# Tuning a helical minibinder against a DUF721 protein

The target is a bacterial DUF721 domain-containing protein: MKSKRKKTKGFDSLSDILPNVINTFRHSPDEKLLQVFEIWNQAVGESVSQNAQPSAFKGRLLLVEVNSSVWMHQLQFLKEDIIRKINETMEEEVVEDIKFKIGTP

The starting design is a minibinder of 85 residues: SNYFLYKILENIKNKFERVVDLIEDIVENEDLDEEEQEILEELIQITFDLIERALKLTNGKDPRLKRLYERLKRAKAKFLAKIAQ

Predicted complex (target, then binder):
């Protein structure tokens, strides 16, 4: 059995630090948002994707920026279908709700 | 028009760099027990998967992502060589 001299960042052992890094990586809002960007066109279709795009996650709330009030009102009716399509494609309950906001001039 | 995607990619590249730095430091400077080796291998694999996804979204053209990928590839090779001893 090898004697080990460890030098870890901070005061914890690597067996404590590394799982926390992995968990943070897996649950990062930025990583989840990137995954949603990847499938966005598939989930909402070409026409919607030209007029609406994901902008942030706040927990399991997906923020979507929309370029007009007409599109925002139409997407409210499609909200549950969009959530379902995203979560099915992800095979995970990533999105609980969507909040639409207008990116106006 | 893809402002939010570019912002997210910048944040993610910064995170990738910090994690690749950590992996390189551990491989270079630490003796790992068997459990730690398994966890580091998992972290390396997850980091590869995420960098590859980001490369796909940038059509393989992002030079920072390319450099991070190659750094991680070298770090993995050093890791595997170290645990084979």
């Amino acid at each position: 059995m090898k004697s080990k001299r460890k030098k870890t960042k901070g005061f914890d052992s690597l067996s404590d630090i590394l799982p926390n890094v992995i968990n943070t990586f897996r649950h990062s809002p930025d990583e989840k948002l990137l995954q949603v960007f990847e499938i966005w066109n598939q989930a909402v279709g070409e026409s919607v994707s030209q007029n609406a795009q994901p902008s942030a996650f706040k927990g399991r709330l997906l923020l979507v920026e929309v370029n007009s009030s007409v599109w925002m009102h139409q997407l409210q009716f499609l909200k549950e279908d969009i959530i379902r399509k995203i979560n099915e494609t992800m095979e995970e309950e990533v999105v609980e709700d969507i909040k639409f906001k207008i990116g106006t001039p | 028009s893809n402002y939010f995607l570019y912002k997210i990619l910048e944040n993610i590249k910064n995170k990738f760099e910090r994690v690749v730095d950590l992996i390189e430091d551990i491989v270079e400077n630490e003796d790992l027990d068997e459990e730690e080796q398994e966890i580091l291998e998992e972290l390396i694999q997850i980091t590869f998967d995420l960098i590859e996804r980001a490369l796909k979204l940038t059509n393989g053209k992002d030079p920072r992502l390319k450099r991070l990928y190659e750094r991680l590839k070298r770090a993995k090779a050093k890791f595997l060589a170290k645990i084979a001893q």

The site is mostly helical. Target L14, L18, V21, I22 and F25 form one hydrophobic stretch, and L33, L34 and F37 form another. Among them lie the target's polar and charged residues R26, S28, D30, E31 and E38. The binder lays its first two helices across this surface, with its F4 reaching strand residues of the target.

All structures and binding outcomes here are computed estimates, and none has been measured. Each round makes one change to the current lead, the best design so far, and is judged against it.

## Round 1: V to M at position 19

The calculation disfavors this change. V19, in the binder's first helix, rests against target F25. Methionine is also hydrophobic, but longer and more flexible, and it may not fit the space that valine fills. The variant has no reliably predicted pose, so this remains a guess. The starting design stays the current lead.

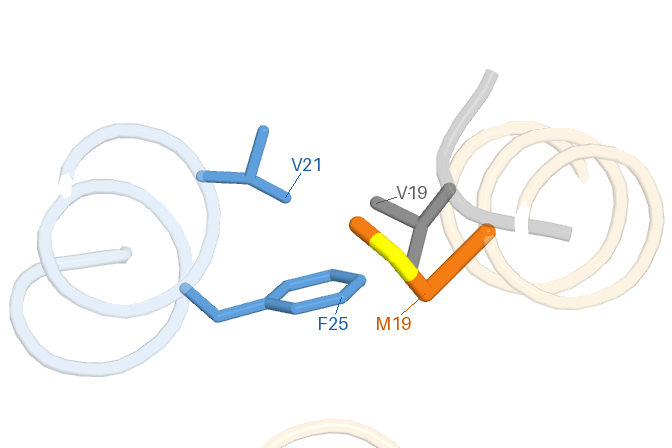
V to M at position 19 near target V21 and F25, with the old side chain gray, the new one orange and target residues blue. In every panel, a dashed line is a polar contact in that particular model; some don't hold up in repeat predictions, and the text doesn't count them.

## Round 2: I to L at position 46

This change is favored by the calculation. In the second helix, I46 lies against target I22 and R26. Leucine keeps those neighbors and also reaches target F25. The two side chains are the same size, but leucine branches farther from the backbone, which probably places a methyl group closer to the aromatic ring. L46 is carried forward.

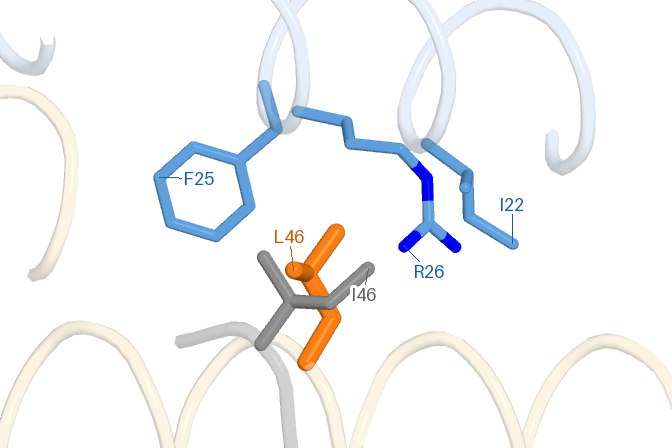
I to L at position 46, with target I22, F25 and R26.

## Round 3: K to R at position 15

The calculation rates the two designs about equally. In the current lead, K15 of the first helix touches target F25 and donates a hydrogen bond to target S28. Arginine retains the positive charge and the F25 contact but lacks the hydrogen bond. Lysine stays.

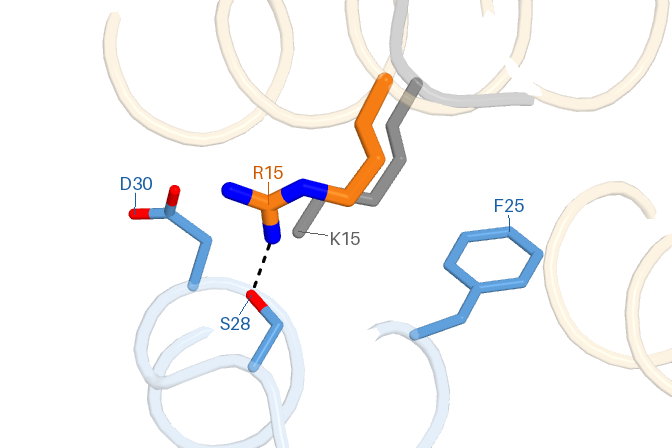
K to R at position 15, with target F25, S28 and D30.

## Round 4: L to F at position 40

Predicted binding is essentially unchanged. L40, in the second helix, only grazes target L18, whereas the larger phenylalanine sits firmly against it. Elsewhere, binder L32 gains contact with target L14, while binder I26 loses contact with L18. Hydrophobic packing seems to be redistributed with no net gain, and L40 is kept.

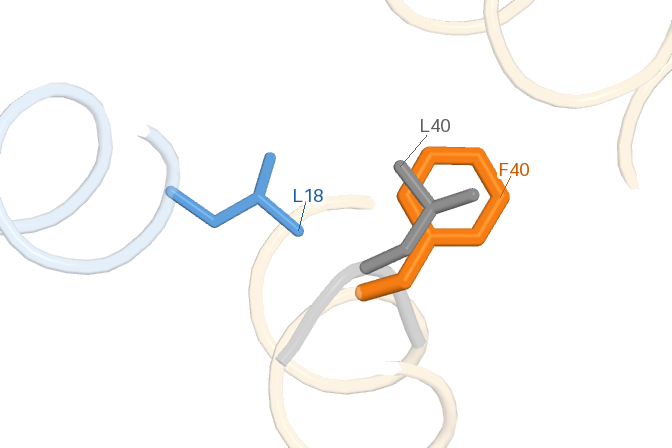
L to F at position 40, beside target L18.

## Round 5: D to E at position 33

The calculation shows no clear preference. D33 sits in the loop between the first two helices and brushes target S3. Glutamate carries the same charge on a longer arm but finds no lasting partner, and binder I39 loses contact with target S15. The change is not adopted.

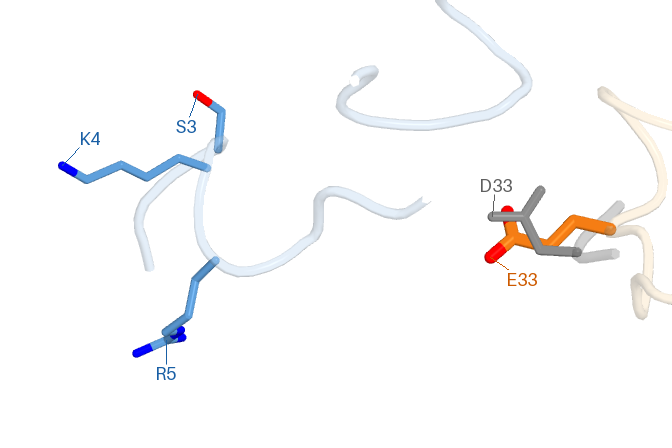
D to E at position 33, near target S3, K4 and R5.

## Round 6: D to N at position 33

This change is also neutral in the calculation. Asparagine keeps the shape of aspartate without its charge, and the faint contact with target S3 disappears. Although the target's N-terminal segment is rich in lysine and arginine, a negative charge at this loop position appears to contribute little. D33 remains.

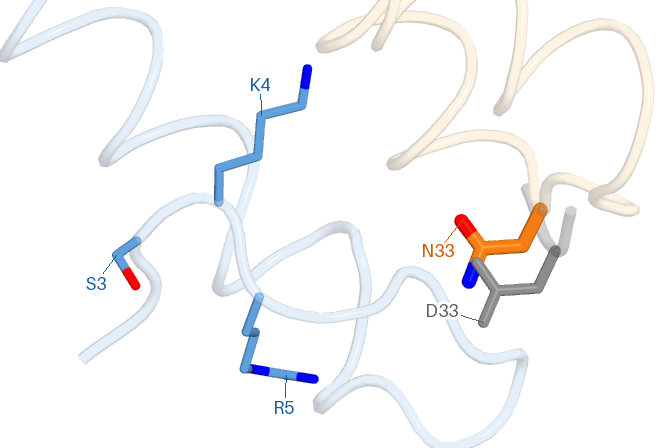
D to N at position 33, near target S3, K4 and R5.

## Round 7: L to N at position 40

The calculation strongly disfavors this change. Asparagine grazes target L18 just as leucine does, and the contacts lost are elsewhere: binder L9 with target L34, binder I12 with target E31, and binder L46 with target I22. Since phenylalanine is tolerated here and a polar amide is not, position 40 may provide hydrophobic support that holds the binder's helices in place. Leucine is retained.

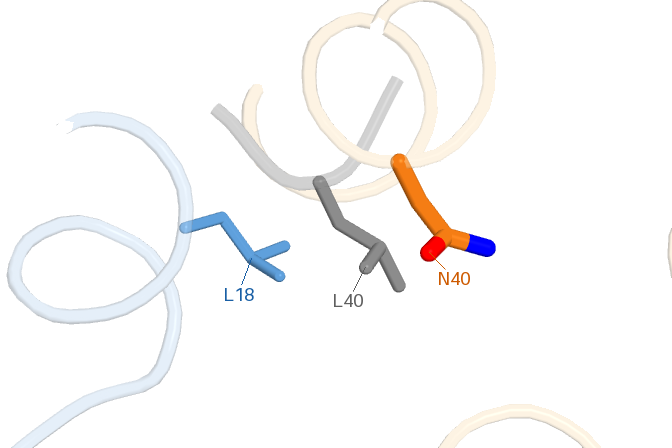
L to N at position 40, beside target L18.

## Round 8: I to L at position 39

The variant comes out level with the current lead. I39, in the second helix, meets target S15, L18 and P19. Leucine keeps L18 and P19 but gives up S15, and binder I26 loses contact with target L18. The exchange that helps at position 46 reaches no new surface here, and I39 stays.

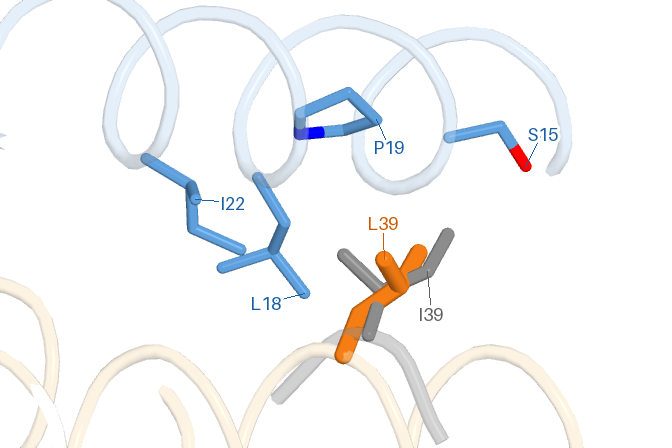
I to L at position 39, with target S15, L18, P19 and I22.

## Round 9: L to S at position 50

The calculation favors this change. L50, in the second helix, lies against both target F25 and the charged target E31. Serine still touches F25, and its hydroxyl forms a hydrogen bond with E31, so a small polar group plausibly suits this boundary better than a bulky hydrocarbon.

The surrounding interface also shifts. Binder K56 gains a salt bridge with target E38, and binder L57 reaches target F37. Binder L9, I12 and I39 lose contact with target L34, E31 and S15, respectively. The predicted gain may therefore owe something to the helices resettling. S50 joins L46 in the current lead.

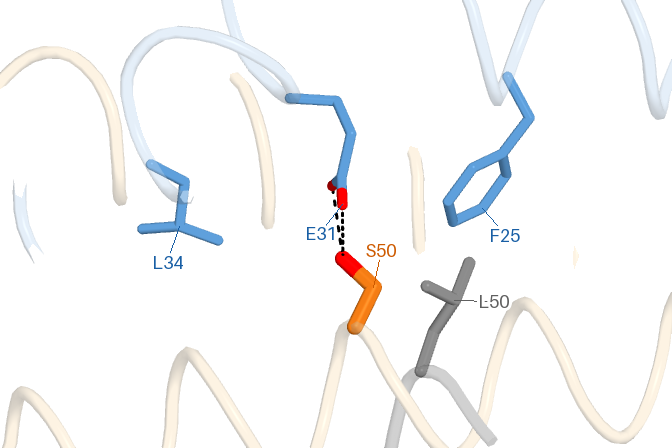
L to S at position 50, with target F25, E31 and L34.

## Round 10: R to K at position 53

Lysine is heavily disfavored by the calculation. From the second helix, R53 forms salt bridges with target E31 and E38 and lies along target L34 and Q35. Lysine keeps only a glancing contact with Q35. The links from binder K56 to target E38 and from binder L57 to target F37 also go, though binder L9 regains target L34.

Charge alone is evidently insufficient. Arginine's longer reach and broad guanidinium group probably let it engage both glutamates at once. R53 is kept.

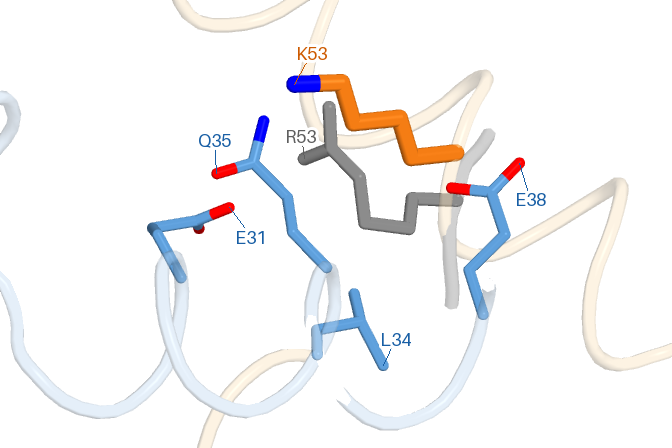
R to K at position 53, with target E31, L34, Q35 and E38.

## Round 11: F to Y at position 16

The calculation neither favors nor disfavors tyrosine. F16, in the first helix, rests on target F25. With the added hydroxyl, the ring loses that contact and instead makes a hydrogen bond to target E31. The polar gain seems to offset the lost aromatic packing, and F16 stays.

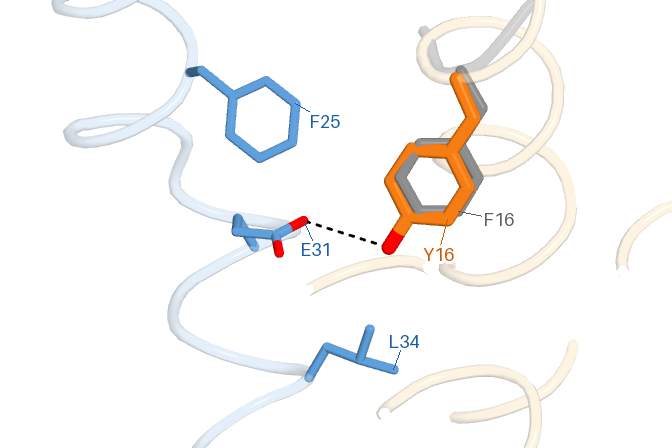
F to Y at position 16, with target F25, E31 and L34.

## Round 12: L to D at position 22

This change is sharply disfavored by the calculation. L22, in the first helix, covers target V21, while aspartate makes no stable contact with the target. Binder I26 and T47 also lose target L18 and F25, respectively, although binder L9 recovers target L34. A carboxylate beside this hydrophobic stretch probably sheds water without finding a partner, and aspartate is also a poor helix former. L22 remains.

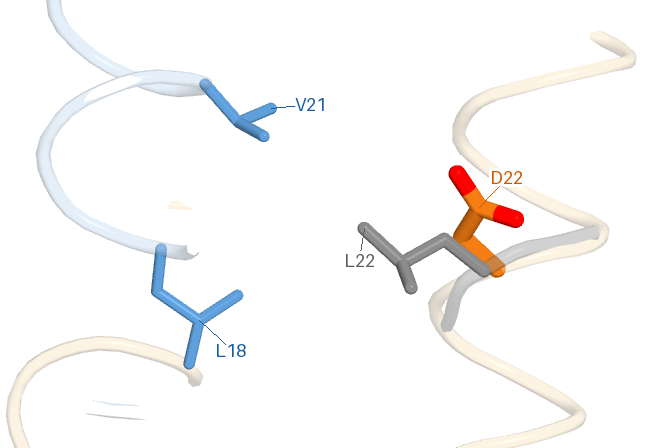
L to D at position 22, with target L18 and V21.

## Round 13: K to R at position 15

In the current lead, which now carries S50, arginine is favored by the calculation. Both side chains form a hydrogen bond with target S28, so the contacts do not explain the gain. In round 3, arginine lacked this bond and was neutral, which suggests that its value depends on how the rest of the interface is seated. R15 is carried forward with L46 and S50.

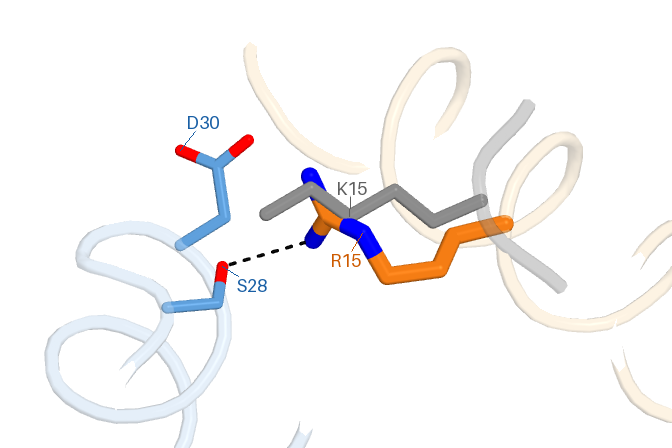
K to R at position 15, with target S28 and D30.

## Round 14: I to F at position 8

The calculation disfavors phenylalanine. I8, in the first helix, fits against target D30, L33 and F37. The ring keeps these and adds target L34, but binder R15 loses its hydrogen bond to target S28, binder L57 leaves target L34, and binder F4 leaves target P54. The extra bulk probably displaces its neighbors, so a gain at one residue costs the interface as a whole. I8 is retained.

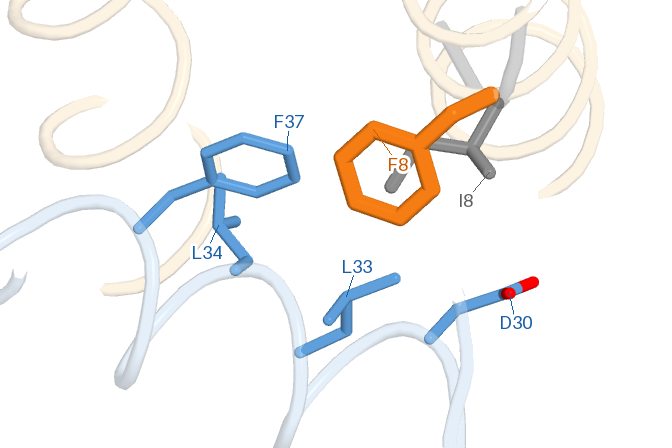
I to F at position 8, with target D30, L33, L34 and F37.

## Round 15: K to H at position 56

Predicted binding hardly moves. K56, late in the second helix, forms a salt bridge with target E38. The shorter, mostly uncharged histidine holds no steady contact, and binder I8 loses target F37. This bridge appears dispensable, perhaps because binder R53 already pairs with the same glutamate. K56 stays.

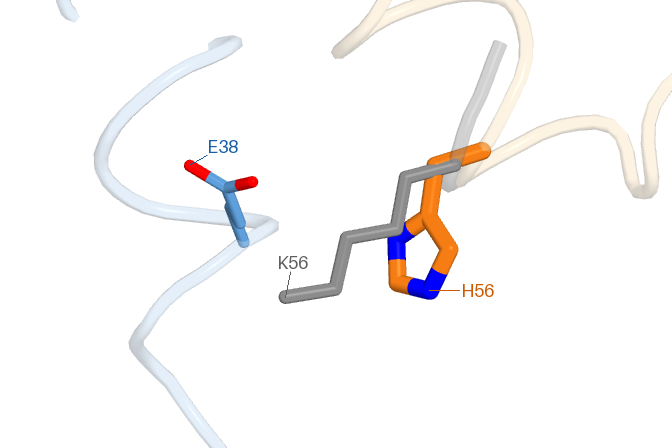
K to H at position 56, beside target E38.

## Round 16: E to R at position 35

The calculation is indifferent to this charge reversal. At the start of the second helix, either side chain only skims target S15, so the position probably faces mostly solvent. Binder F4 loses target P54 without evident cost. The current lead keeps E35.

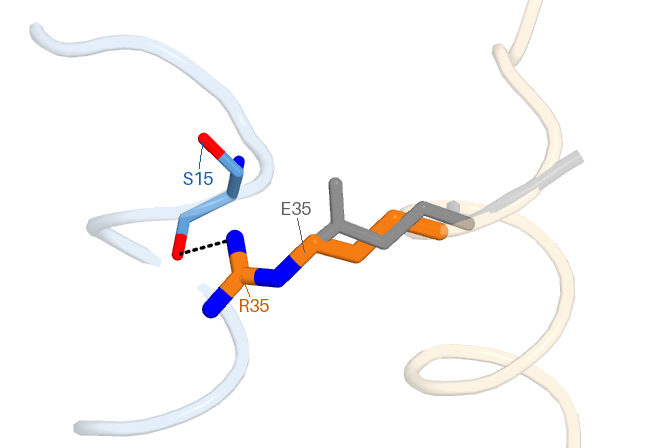
E to R at position 35, beside target S15.

## Round 17: L to I at position 57

Isoleucine is disfavored by the calculation. L57, near the end of the second helix, touches target L34, F37 and E38. Isoleucine keeps L34 and E38 but misses F37, and binder F4 again loses target P54. As at position 46, leucine's more distant branch seems better placed to reach an aromatic ring. L57 remains.

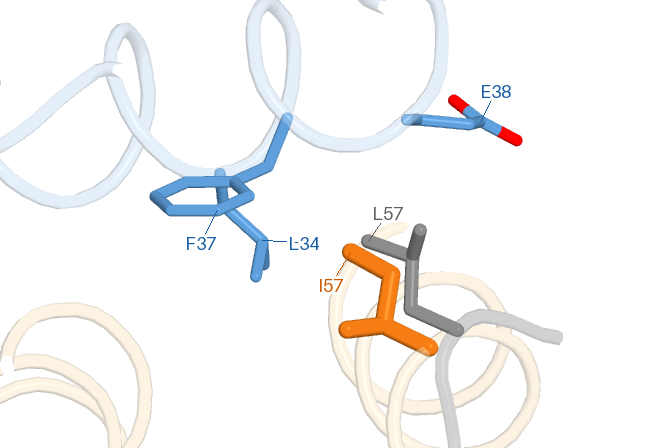
L to I at position 57, with target L34, F37 and E38.

## Round 18: E to R at position 36

The calculation finds little difference. E36, early in the second helix, forms a salt bridge with target R5 and touches target L14 and S15. Arginine replaces these with a salt bridge to target D16 and a hydrogen bond to S15. Binder R15, L22 and I26 pick up target F25, I17 and S15, respectively, while binder F4 loses target P54. This edge of the site apparently offers a partner for either charge. E36 is kept.

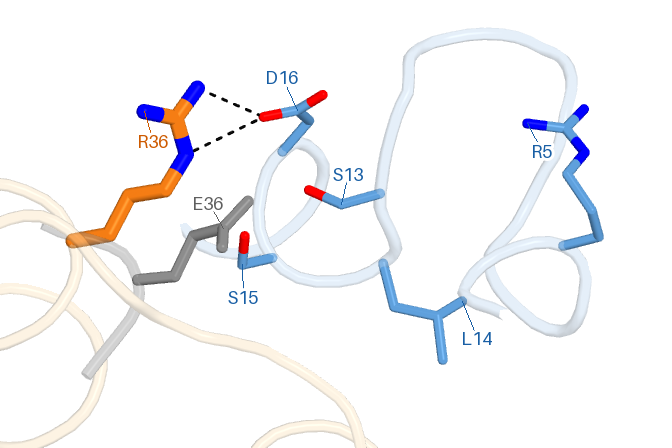
E to R at position 36, with target R5, S13, L14, S15 and D16.

## Round 19: L to E at position 5

This change is disfavored by the calculation. L5, early in the first helix, lies against target F37, and glutamate makes no lasting contact in its place. Binder I8 shifts from target F37 to A56, and binder F4 loses target P54 and E65. A charged group is a poor match for the aromatic surface and probably loosens this end of the helix. L5 stays.

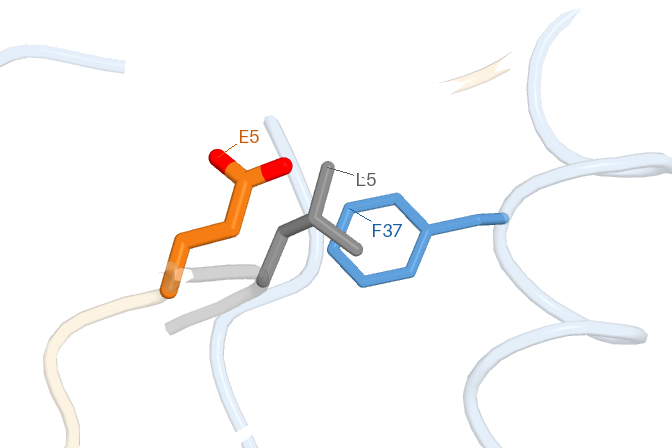
L to E at position 5 near target F37, with the old binder superimposed on the new pose.

## The final design and the target's preferences

The best design overall is the lead from round 13: SNYFLYKILENIKNRFERVVDLIEDIVENEDLDEEEQEILEELIQLTFDSIERALKLTNGKDPRLKRLYERLKRAKAKFLAKIAQ

It combines I to L at position 46, L to S at position 50, and K to R at position 15. The calculation strongly favors it over the starting design, and its interface is predicted with confidence.

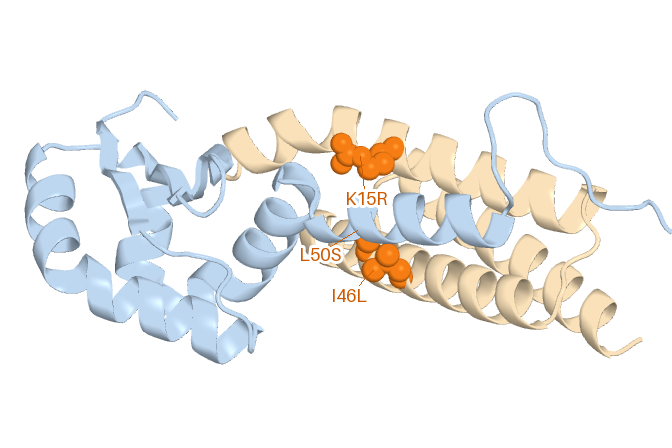
The final complex, with the target pale blue, the binder pale orange and the side chains that differ from the start as orange spheres.

The predictions favor closely fitted hydrophobic side chains over both nonpolar stretches of the target. Binder L5, I8 and L57 surround target F37, while binder V19, L22 and L46 cover the region of target V21, I22 and F25. Shape matters, with leucine preferred to isoleucine at positions 46 and 57. Position 40 accepts leucine or phenylalanine and appears to need a hydrophobic residue despite its slight direct contact.

Between these stretches, the predictions favor specific polar partners: arginine at binder position 53 for target E31 and E38, serine at position 50 for target E31 and, with that serine present, arginine at position 15 for target S28. Binder positions 16, 33, 35, 36, 39 and 56 tolerate the alternatives tried.

The changes to avoid, by the same predictions, are acidic residues at binder positions 5 and 22, asparagine at 40, the larger methionine at 19 or phenylalanine at 8, and lysine in place of the arginine at 53.